A nanobody against a Balneolaceae DUF721 domain-containing protein

Target sequence: MRFDTPKSLSSVLEEFIEKFPQKRKLKQGMILSAFAEVVGERMASEVEDLHFEGTKLAIKVKHPSWRAEIHANRFSIAKRLNSKVKGDVVSDIIVRS

Starting nanobody sequence: QVQLQESGGGLVQPGGSLRLSCAASGRTFSIIFMSWFRQAPGKEREFVATAFWPDNETFYADSVQGRFTVSRDNAKNTVYLQMNSLKPEDTAVYYCAILILDSSGEFAIYWGQGTQVTVSS

The two are predicted to dock like this:
């Protein structure tokens, strides 16, 4: 009857993702949409553009101090993003001006 | 909490065309993609086409590539499926699916009720 309890990526969503032909592209889209939730609104509000270049996430930030902050934490940020989608989707973060 | 409304199905002769639409409504959410699936009698539901919201990319199953075109209207949270050169093998119930990120930060998938497409002489 009702045996499946939702998790961070529910079994229903995982079954859908398994049938989806471009899983990496799907998970990249999930990461782009969830970025602000993962890094927090303060950091997210400083980002002017966010897109994938292959497996690398390019983050455009105008303020040099925020670019330095994001760069310094890039591995932690990548880990949190990948954890959100349960995959090794982001291989690196590139901070641009 | 998200409702999907498909429309545009019907009966058409081989070689004909149909245009399906699917509109999403409900509480605040961020769309990741809207996709079309179909299920023919006695078969498993299969992927047809998708429109990604973040980067405007589209993807198609090999069986419909070149004949079907998916497009979207961001203002209306609506996806369309233009189906040309229809074949009897395209006969199925066509379902719209949406992947969202809700206001609680959780991913969720919703399915429409389906619209019948029948291609027959």
């Amino acid at each position: 009857m009702r045996f499946d309890t939702p998790k961070s990526l529910s079994s229903v969503l995982e079954e859908f993702i398994e049938k989806f032909p471009q899983k990496r592209k799907l998970k990249q889209g999930m990461i782009l949409s969830a970025f602000a939730e993962v890094v927090g609104e303060r950091m997210a509000s400083e980002v002017e553009d966010l897109h994938f270049e292959g497996t690398k996430l390019a983050i455009k930030v105008k303020h040099p101090s925020w670019r330095a902050e994001i760069h310094a934490n890039r591995f932690s940020i990548a880990k949190r993003l990948n954890s959100k989608v349960k995959g090794d989707v982001v291989s690196d973060i590139i901070v641009r001006s | 909490q998200v409702q999907l409304q498909e429309s545009g199905g019907g009966l058409v002769q081989p070689g004909g065309s149909l245009r399906l639409s699917c509109a999403a409504s409900g509480r605040t959410f961020s769309i990741i993609f809207m996709s079309w699936f179909r299920q023919a009698p006695g078969k498993e539901r299969e992927f047809v086409a998708t429109a990604f919201w973040p980067d405007n990319e589209t993807f198609y199953a090999d069986s419909v590539q070149g004949r079907f075109t998916v497009s979207r209207d961001n203002a209306k949270n609506t996806v369309y499926l233009q189906m040309n050169s229809l074949k009897p093998e395209d006969t199925a119930v066509y379902y719209c699916a949406i992947l969202i990120l809700d206001s609680s930060g959780e991913f969720a998938i919703y399915w429409g009720q389906g619209t019948q497409v029948t291609v027959s002489s």

The site was a largely helical face of the DUF721 protein. Target Phe16, Phe20, Leu26 and Met30 offered a hydrophobic surface, which the binder covered with its three binding loops (CDR1 to CDR3) and aromatic framework residues. Target Lys25 met acidic side chains in CDR2, while target Lys84 met CDR3. All structures and binding outcomes here came from computation rather than experiment.

Mutant 1. Following Glu57Asp/Ile109Pro, the binder was predicted to bind more strongly than the starting design, and both substitutions were kept. In CDR2, the shorter Asp57 preserved the salt bridge to target Lys25. In CDR3, Pro109 stayed against target Phe16 but left Val12. Binder Ala97 gained target Phe16, and binder Ser35 and Phe37 replaced Thr50 and Phe52 against target Phe20. Proline may have stiffened the loop, although neither substitution was tested alone.

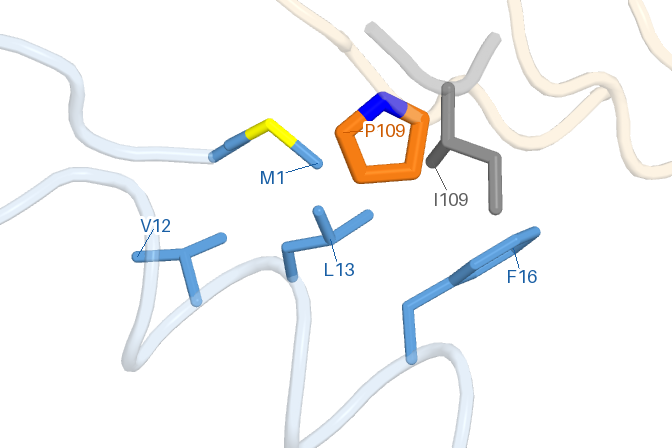
Ile109Pro near target Val12, Leu13 and Phe16, with the old side chain gray, the new one orange and target residues blue. In every panel, a dashed line is a polar contact in that particular model; the discussion ignores those that don't recur across predictions.

Mutant 2. Computationally, the binder carrying Phe52Ile/Gly105Val bound far less favorably than the running best. In CDR2, Phe52 had rested on target Lys25 and Leu26, which isoleucine hardly reached. In CDR3, Val105 kept the backbone hydrogen bond to target Lys84 and met Glu37, but binder Phe107 lost target Val85. The missing ring, crowding where glycine had been, or both could have been responsible.

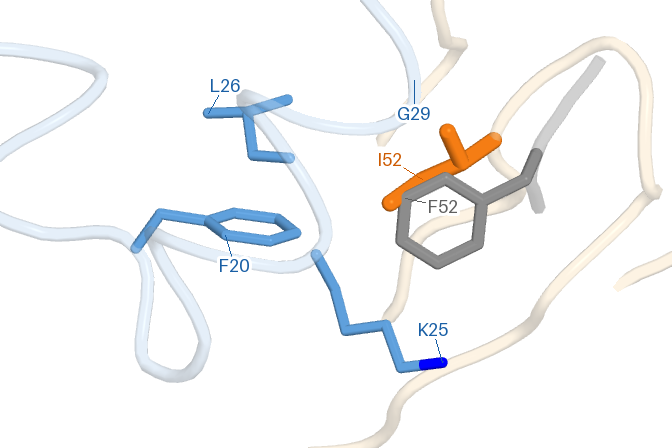
Phe52Ile beside target Phe20, Lys25, Leu26 and Gly29.

Mutant 3. The Thr50Ser/Pro54Val mutant was expected to bind more avidly than the running best, and it took over that role. Within CDR2, Ser50 gave up only a glancing contact with target Phe20, while Val54 reached target Leu32 where proline had lacked a steady partner. Binder Asp55 also gained a salt bridge to target Lys25, and binder Ile32 and Leu99 met target Gly29 and Leu26, respectively. The added packing and charge pairing plausibly helped.

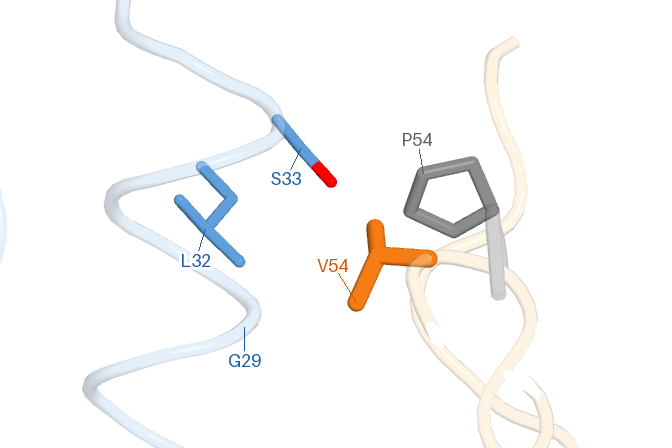
Pro54Val beside target Gly29, Leu32 and Ser33.

Mutant 4. Ser35Leu/Gly105Thr was predicted to disfavor complex formation strongly. Leu35 in CDR1 settled against target Phe20, which serine had only brushed, and Thr105 met target Glu37 while keeping the backbone bond to Lys84. However, binder Ile32, Phe37 and Phe107 lost target Gly29, Lys19 and Val85, respectively. The extra bulk may have bought local contacts at the expense of the wider fit.

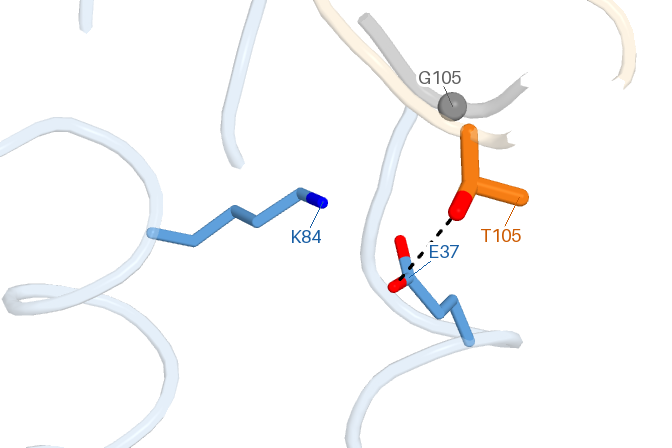
Gly105Thr beside target Glu37 and Lys84.

Mutant 5. Introducing Phe59Val gave no real shift in predicted binding, and the running best stood. In CDR2, Phe59 had lain against target Gln22 and Lys25, whereas valine held only Gln22. Elsewhere, binder Val54 replaced Leu101 against target Ser33, and binder Leu99 lost target Leu26. The ring at position 59 appeared dispensable.

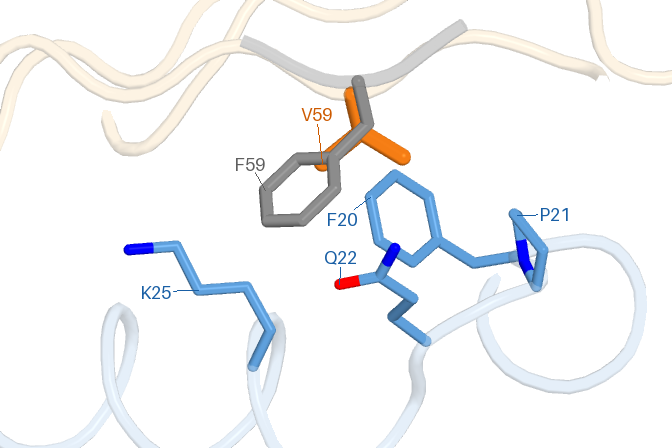
Phe59Val beside target Phe20, Pro21, Gln22 and Lys25.

Mutant 6. Following Phe107Asp/Pro109Ala, the binder was predicted to bind far more weakly. In CDR3, Phe107 had nestled among target Leu13, Met30, Ala34, Lys84 and Val85, and Pro109 had covered target Val12, Leu13 and Phe16. The mutant could not be placed reliably, so its contacts were unknown. Burying a carboxylate among mostly nonpolar groups is costly and offered a likely explanation, though losing proline may also have mattered.

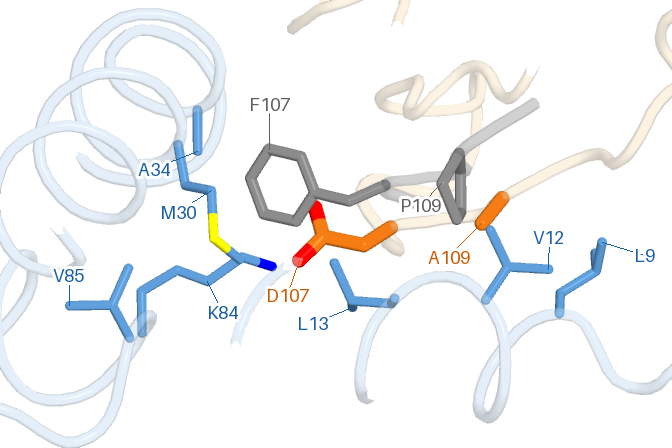
Phe107Asp/Pro109Ala among target Val12, Leu13, Met30, Ala34, Lys84 and Val85.

Mutant 7. Computationally, the binder carrying Phe29Gly bound more favorably than the running best, and the substitution was carried forward. Neither residue at this CDR1 position touched the target consistently, so the contacts did not explain the gain.

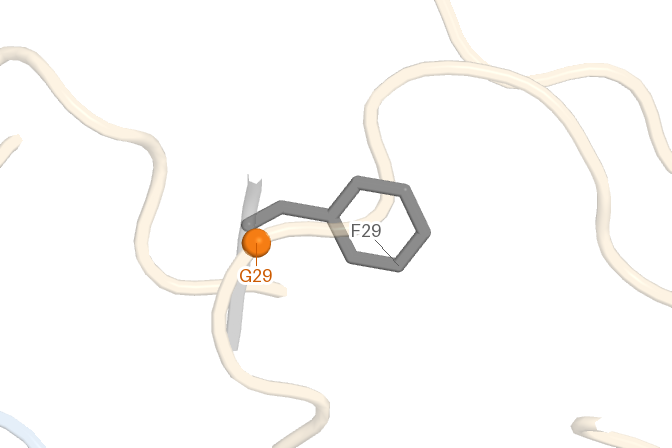
Phe29Gly in the binder, with no target residue near enough to draw.

Mutant 8. The Ser30Ile/Phe52Met mutant was expected to bind less avidly than the running best. Ile30 in CDR1 grazed target Ser33, where serine had made no lasting contact. Phe52 had lain against target Phe20, Lys25 and Leu26, but methionine merely skimmed target Lys25 and Gly29, and binder Asp55 lost its salt bridge. A flexible chain may have been a poor replacement for a flat ring, although this pair alone could not establish that.

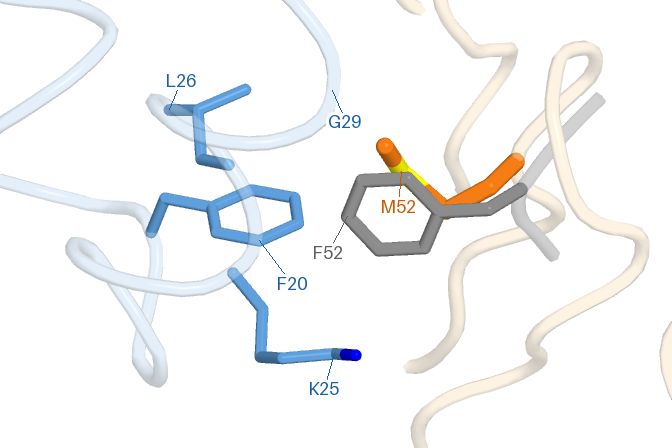
Phe52Met beside target Phe20, Lys25, Leu26 and Gly29.

Mutant 9. Ser35Trp/Phe59Gln was predicted to disfavor complex formation markedly. Where Ser35 had brushed target Phe20, tryptophan reached target Leu13, Phe16 and Ile17. Gln59 kept target Gln22 but traded Lys25 for Phe20. The whole binder shifted, pulling its Ile32 off target Gly29 and Ser33 and its Phe33 off target Phe16. The large indole probably could not fit the earlier arrangement.

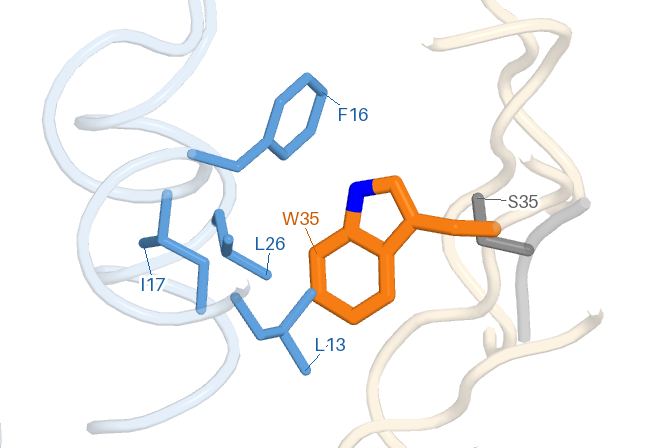
Ser35Trp, with the two binders overlaid, beside target Leu13, Phe16, Ile17 and Leu26.

Mutant 10. Introducing Leu99Ser/Ser104Leu gave a steep decline in predicted binding. In CDR3, Leu99 had joined target Phe16, Leu26 and Met30, while Ser104 had scarcely reached target Glu37. No dependable structure of the complex emerged. Removing leucine from the hydrophobic center seemed the likelier cause, but the two substitutions were not separated.

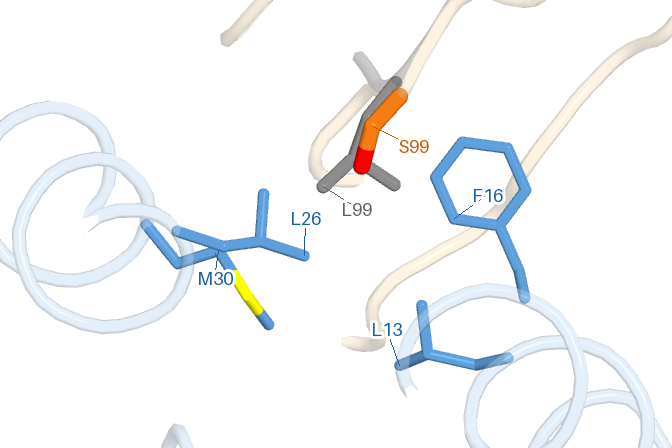
Leu99Ser, overlaid on the running best, beside target Leu13, Phe16, Leu26 and Met30.

Mutant 11. Following Phe52Met alone, the binder was predicted to bind more weakly. Firm packing against target Phe20, Lys25 and Leu26 faded to light touches, and binder Ile32 and Leu101 lost target Gly29 and Ser33, respectively. This isolated a cost at position 52 and suggested that the ring's shape mattered beyond its hydrophobicity.

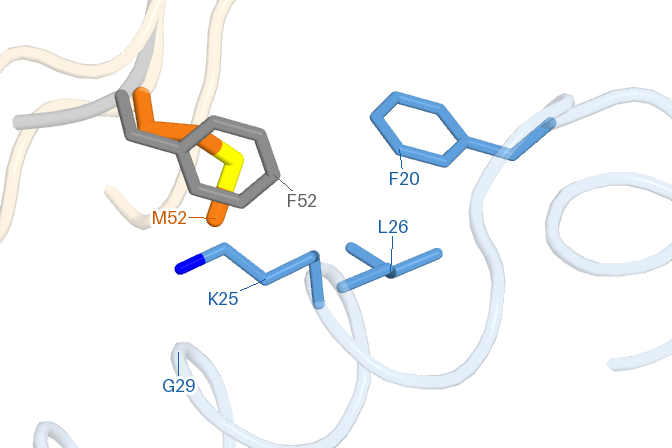
Phe52Met with target Phe20, Lys25, Leu26 and Gly29.

Mutant 12. Computationally, the binder carrying Ser30Ile bound comparably to the running best, and the substitution was not kept. Isoleucine added only a faint touch on target Ser33. Together with mutant 11, this pointed to Phe52Met as the liability in mutant 8.

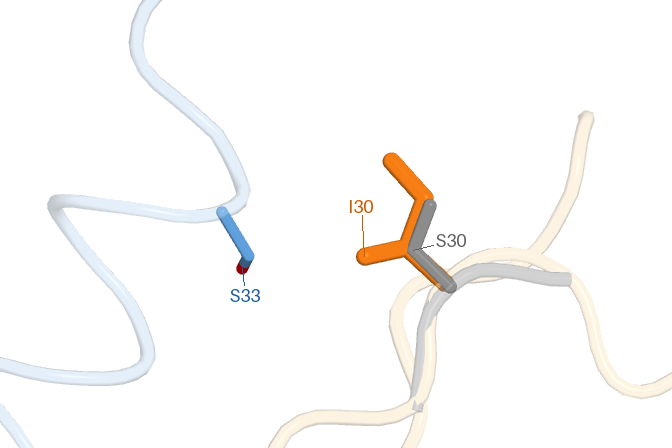
Ser30Ile beside target Ser33.

Mutant 13. The Asp57His mutant was expected to bind less avidly than the running best. Histidine still lay against target Lys25, but the salt bridge was gone, and binder Leu101 lost target Ser33. Since packing on the lysine survived, the negative charge was probably what had made aspartate useful.

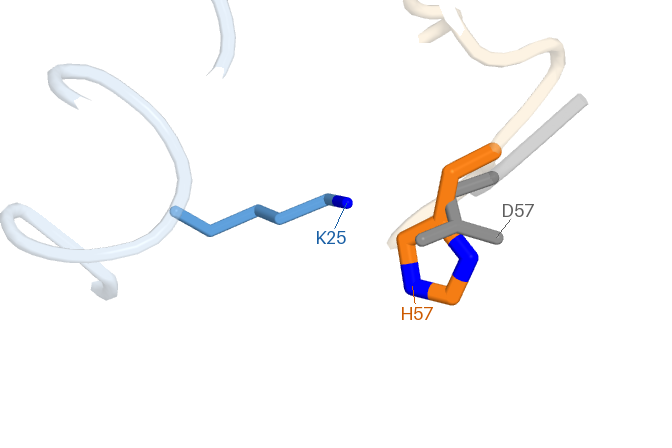
Asp57His beside target Lys25.

Mutant 14. Ile32Val/Ser50Thr was predicted to favor complex formation, and the mutant became the running best. Val32 in CDR1 kept target Met30 and Ser33 but released target Gly29, which binder Phe52 picked up. The restored Thr50 touched target Phe20 more lightly than serine had in the running best. Binder Phe59 gained target Leu26, binder Val54 moved from target Leu32 to Ser33, and binder Asp55 lost its salt bridge. These mixed changes gave no clear explanation, and neither substitution could be credited alone.

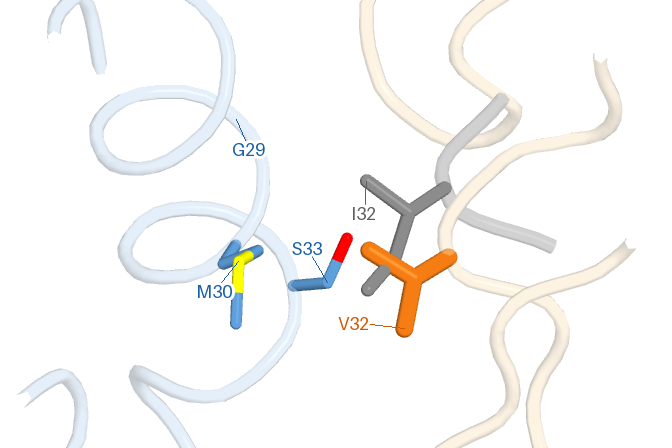
Ile32Val beside target Gly29, Met30 and Ser33.

Mutant 15. Introducing Phe33Tyr gave a decline in predicted binding. Either ring at this CDR1 position sat against target Phe16, Phe20 and Leu26, so the contacts alone did not account for it. One inference was that tyrosine's hydroxyl had to shed water in a nonpolar patch without gaining a hydrogen bond in return.

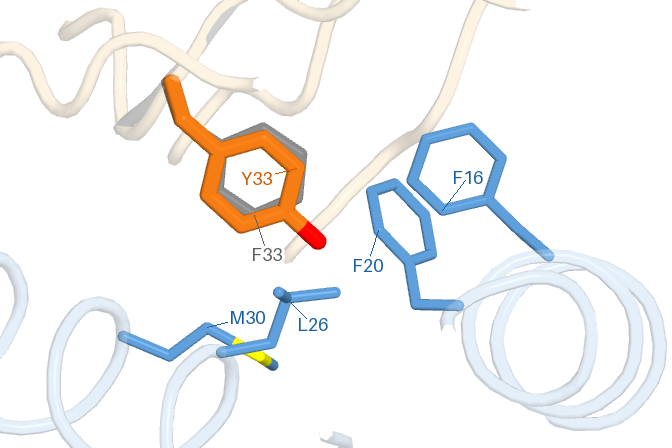
Phe33Tyr beside target Phe16, Phe20, Leu26 and Met30.

Mutant 16. Following Asp57Gln/Ala97Leu, the binder was predicted to bind much more weakly. Neutral Gln57 lost the salt bridge and hardly reached target Lys25. Leu97 in CDR3 touched target Phe16 as alanine had, but binder Leu99 and Pro109 lost that ring while binder Phe37 gained it. Leucine may have displaced its neighbors, compounding the loss of charge.

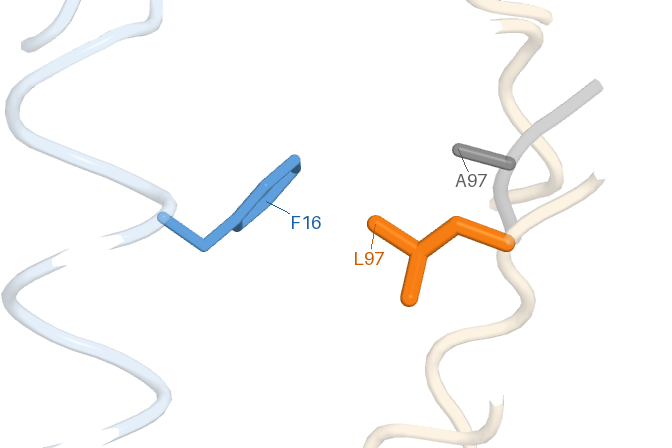
Ala97Leu beside target Phe16.

Mutant 17. Computationally, the binder carrying Phe107Ala bound far less favorably than the running best. Packing against target Leu13, Met30, Ala34, Lys84 and Val85 shrank to a slight touch on Met30, and binder Gly105 lost its backbone hydrogen bond to target Lys84. Removing the ring was thus costly even without the charge introduced in mutant 6, perhaps because it both filled a pocket and positioned the loop.

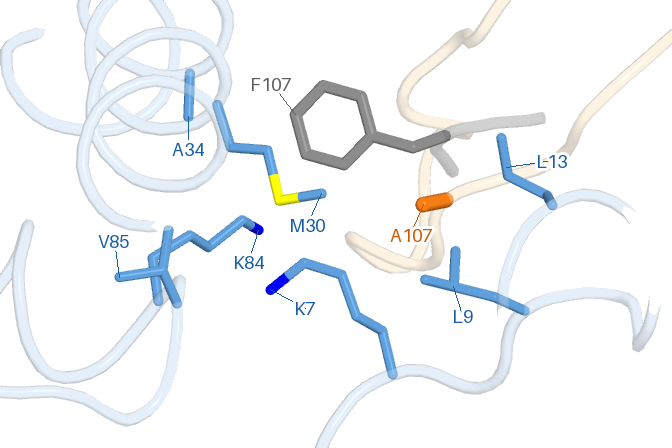
Phe107Ala among target Leu13, Met30, Ala34, Lys84 and Val85.

Mutant 18. The Phe59Val mutant, made on this newer background, was expected to bind about as the running best did, and it was not adopted. Packing against target Pro21, Lys25 and Leu26 gave way to light touches on Gln22 and Lys25. Binder Val54 regained target Leu32 and binder Asp55 its salt bridge, which may have compensated.

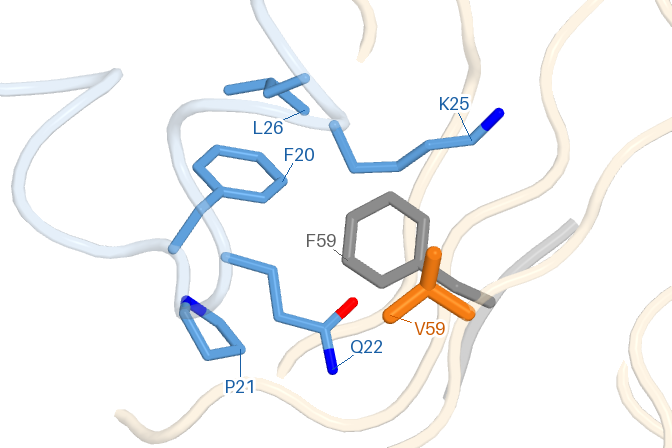
Phe59Val beside target Pro21, Gln22, Lys25 and Leu26.

Mutant 19. Phe33Tyr/Asp57Leu was predicted to disfavor complex formation strongly. Tyr33 again kept target Phe16, Phe20 and Leu26, while Leu57 lost the salt bridge to target Lys25 and found no steady partner. The drop exceeded that of Phe33Tyr alone, consistent with a further cost for removing the acid.

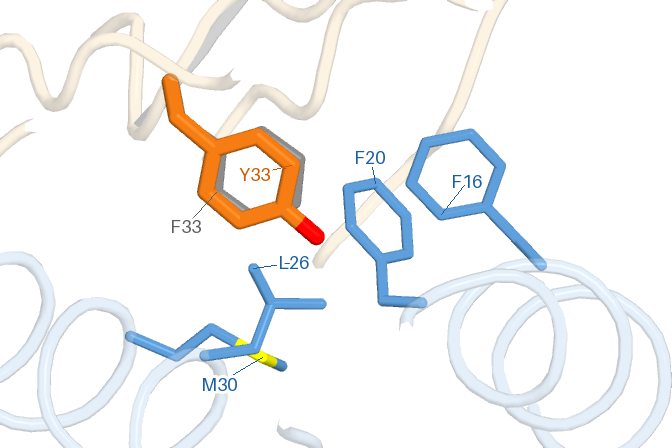
Phe33Tyr with target Phe16, Phe20, Leu26 and Met30.

The best design overall was mutant 14, predicted to bind far better than the start through a confidently modelled interface. It carried Phe29Gly/Ile32Val/Pro54Val/Glu57Asp/Ile109Pro, with position 50 back at threonine.

Final sequence: QVQLQESGGGLVQPGGSLRLSCAASGRTGSIVFMSWFRQAPGKEREFVATAFWVDNDTFYADSVQGRFTVSRDNAKNTVYLQMNSLKPEDTAVYYCAILILDSSGEFAPYWGQGTQVTVSS

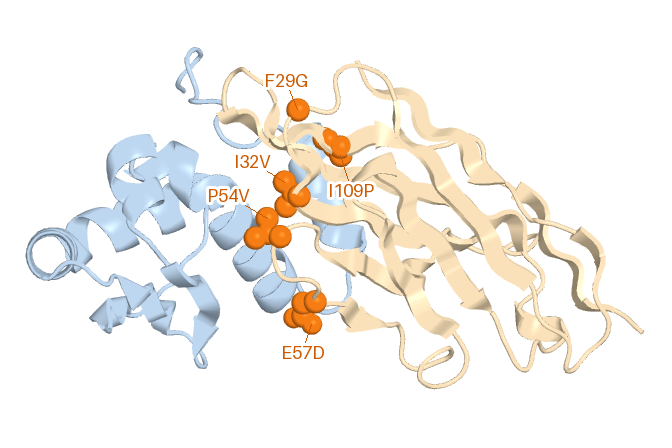
The whole final complex, with the target pale blue, the binder pale orange and side chains that differ from the start as orange spheres.

The predictions favored a binder that covered the target's hydrophobic face with well-fitted nonpolar side chains. Single substitutions supported phenylalanine at binder position 107 in the pocket around target Met30 and Val85, at 33 against target Phe16, Phe20 and Leu26, and at 52 beside target Lys25 and Leu26. They also supported an acid at binder position 57 to pair with target Lys25. Binder Leu99 appeared important too, though it was changed only in a pair, and framework Phe37, Phe47 and Trp111 completed the surface without being tested.

The favored binder also had Gly29, for no evident reason, and Val32, Val54 and Pro109, each of which arrived with another substitution. Binder positions 30 and 59 tolerated isoleucine and valine, respectively. The predictions argued against removing the rings at 52 and 107, adding a hydroxyl at 33 or neutralizing 57. Less certainly, because only double mutants bore on it, they favored keeping binder Ser35, Ala97 and Gly105 small: larger residues there touched the target, but contacts elsewhere were lost each time.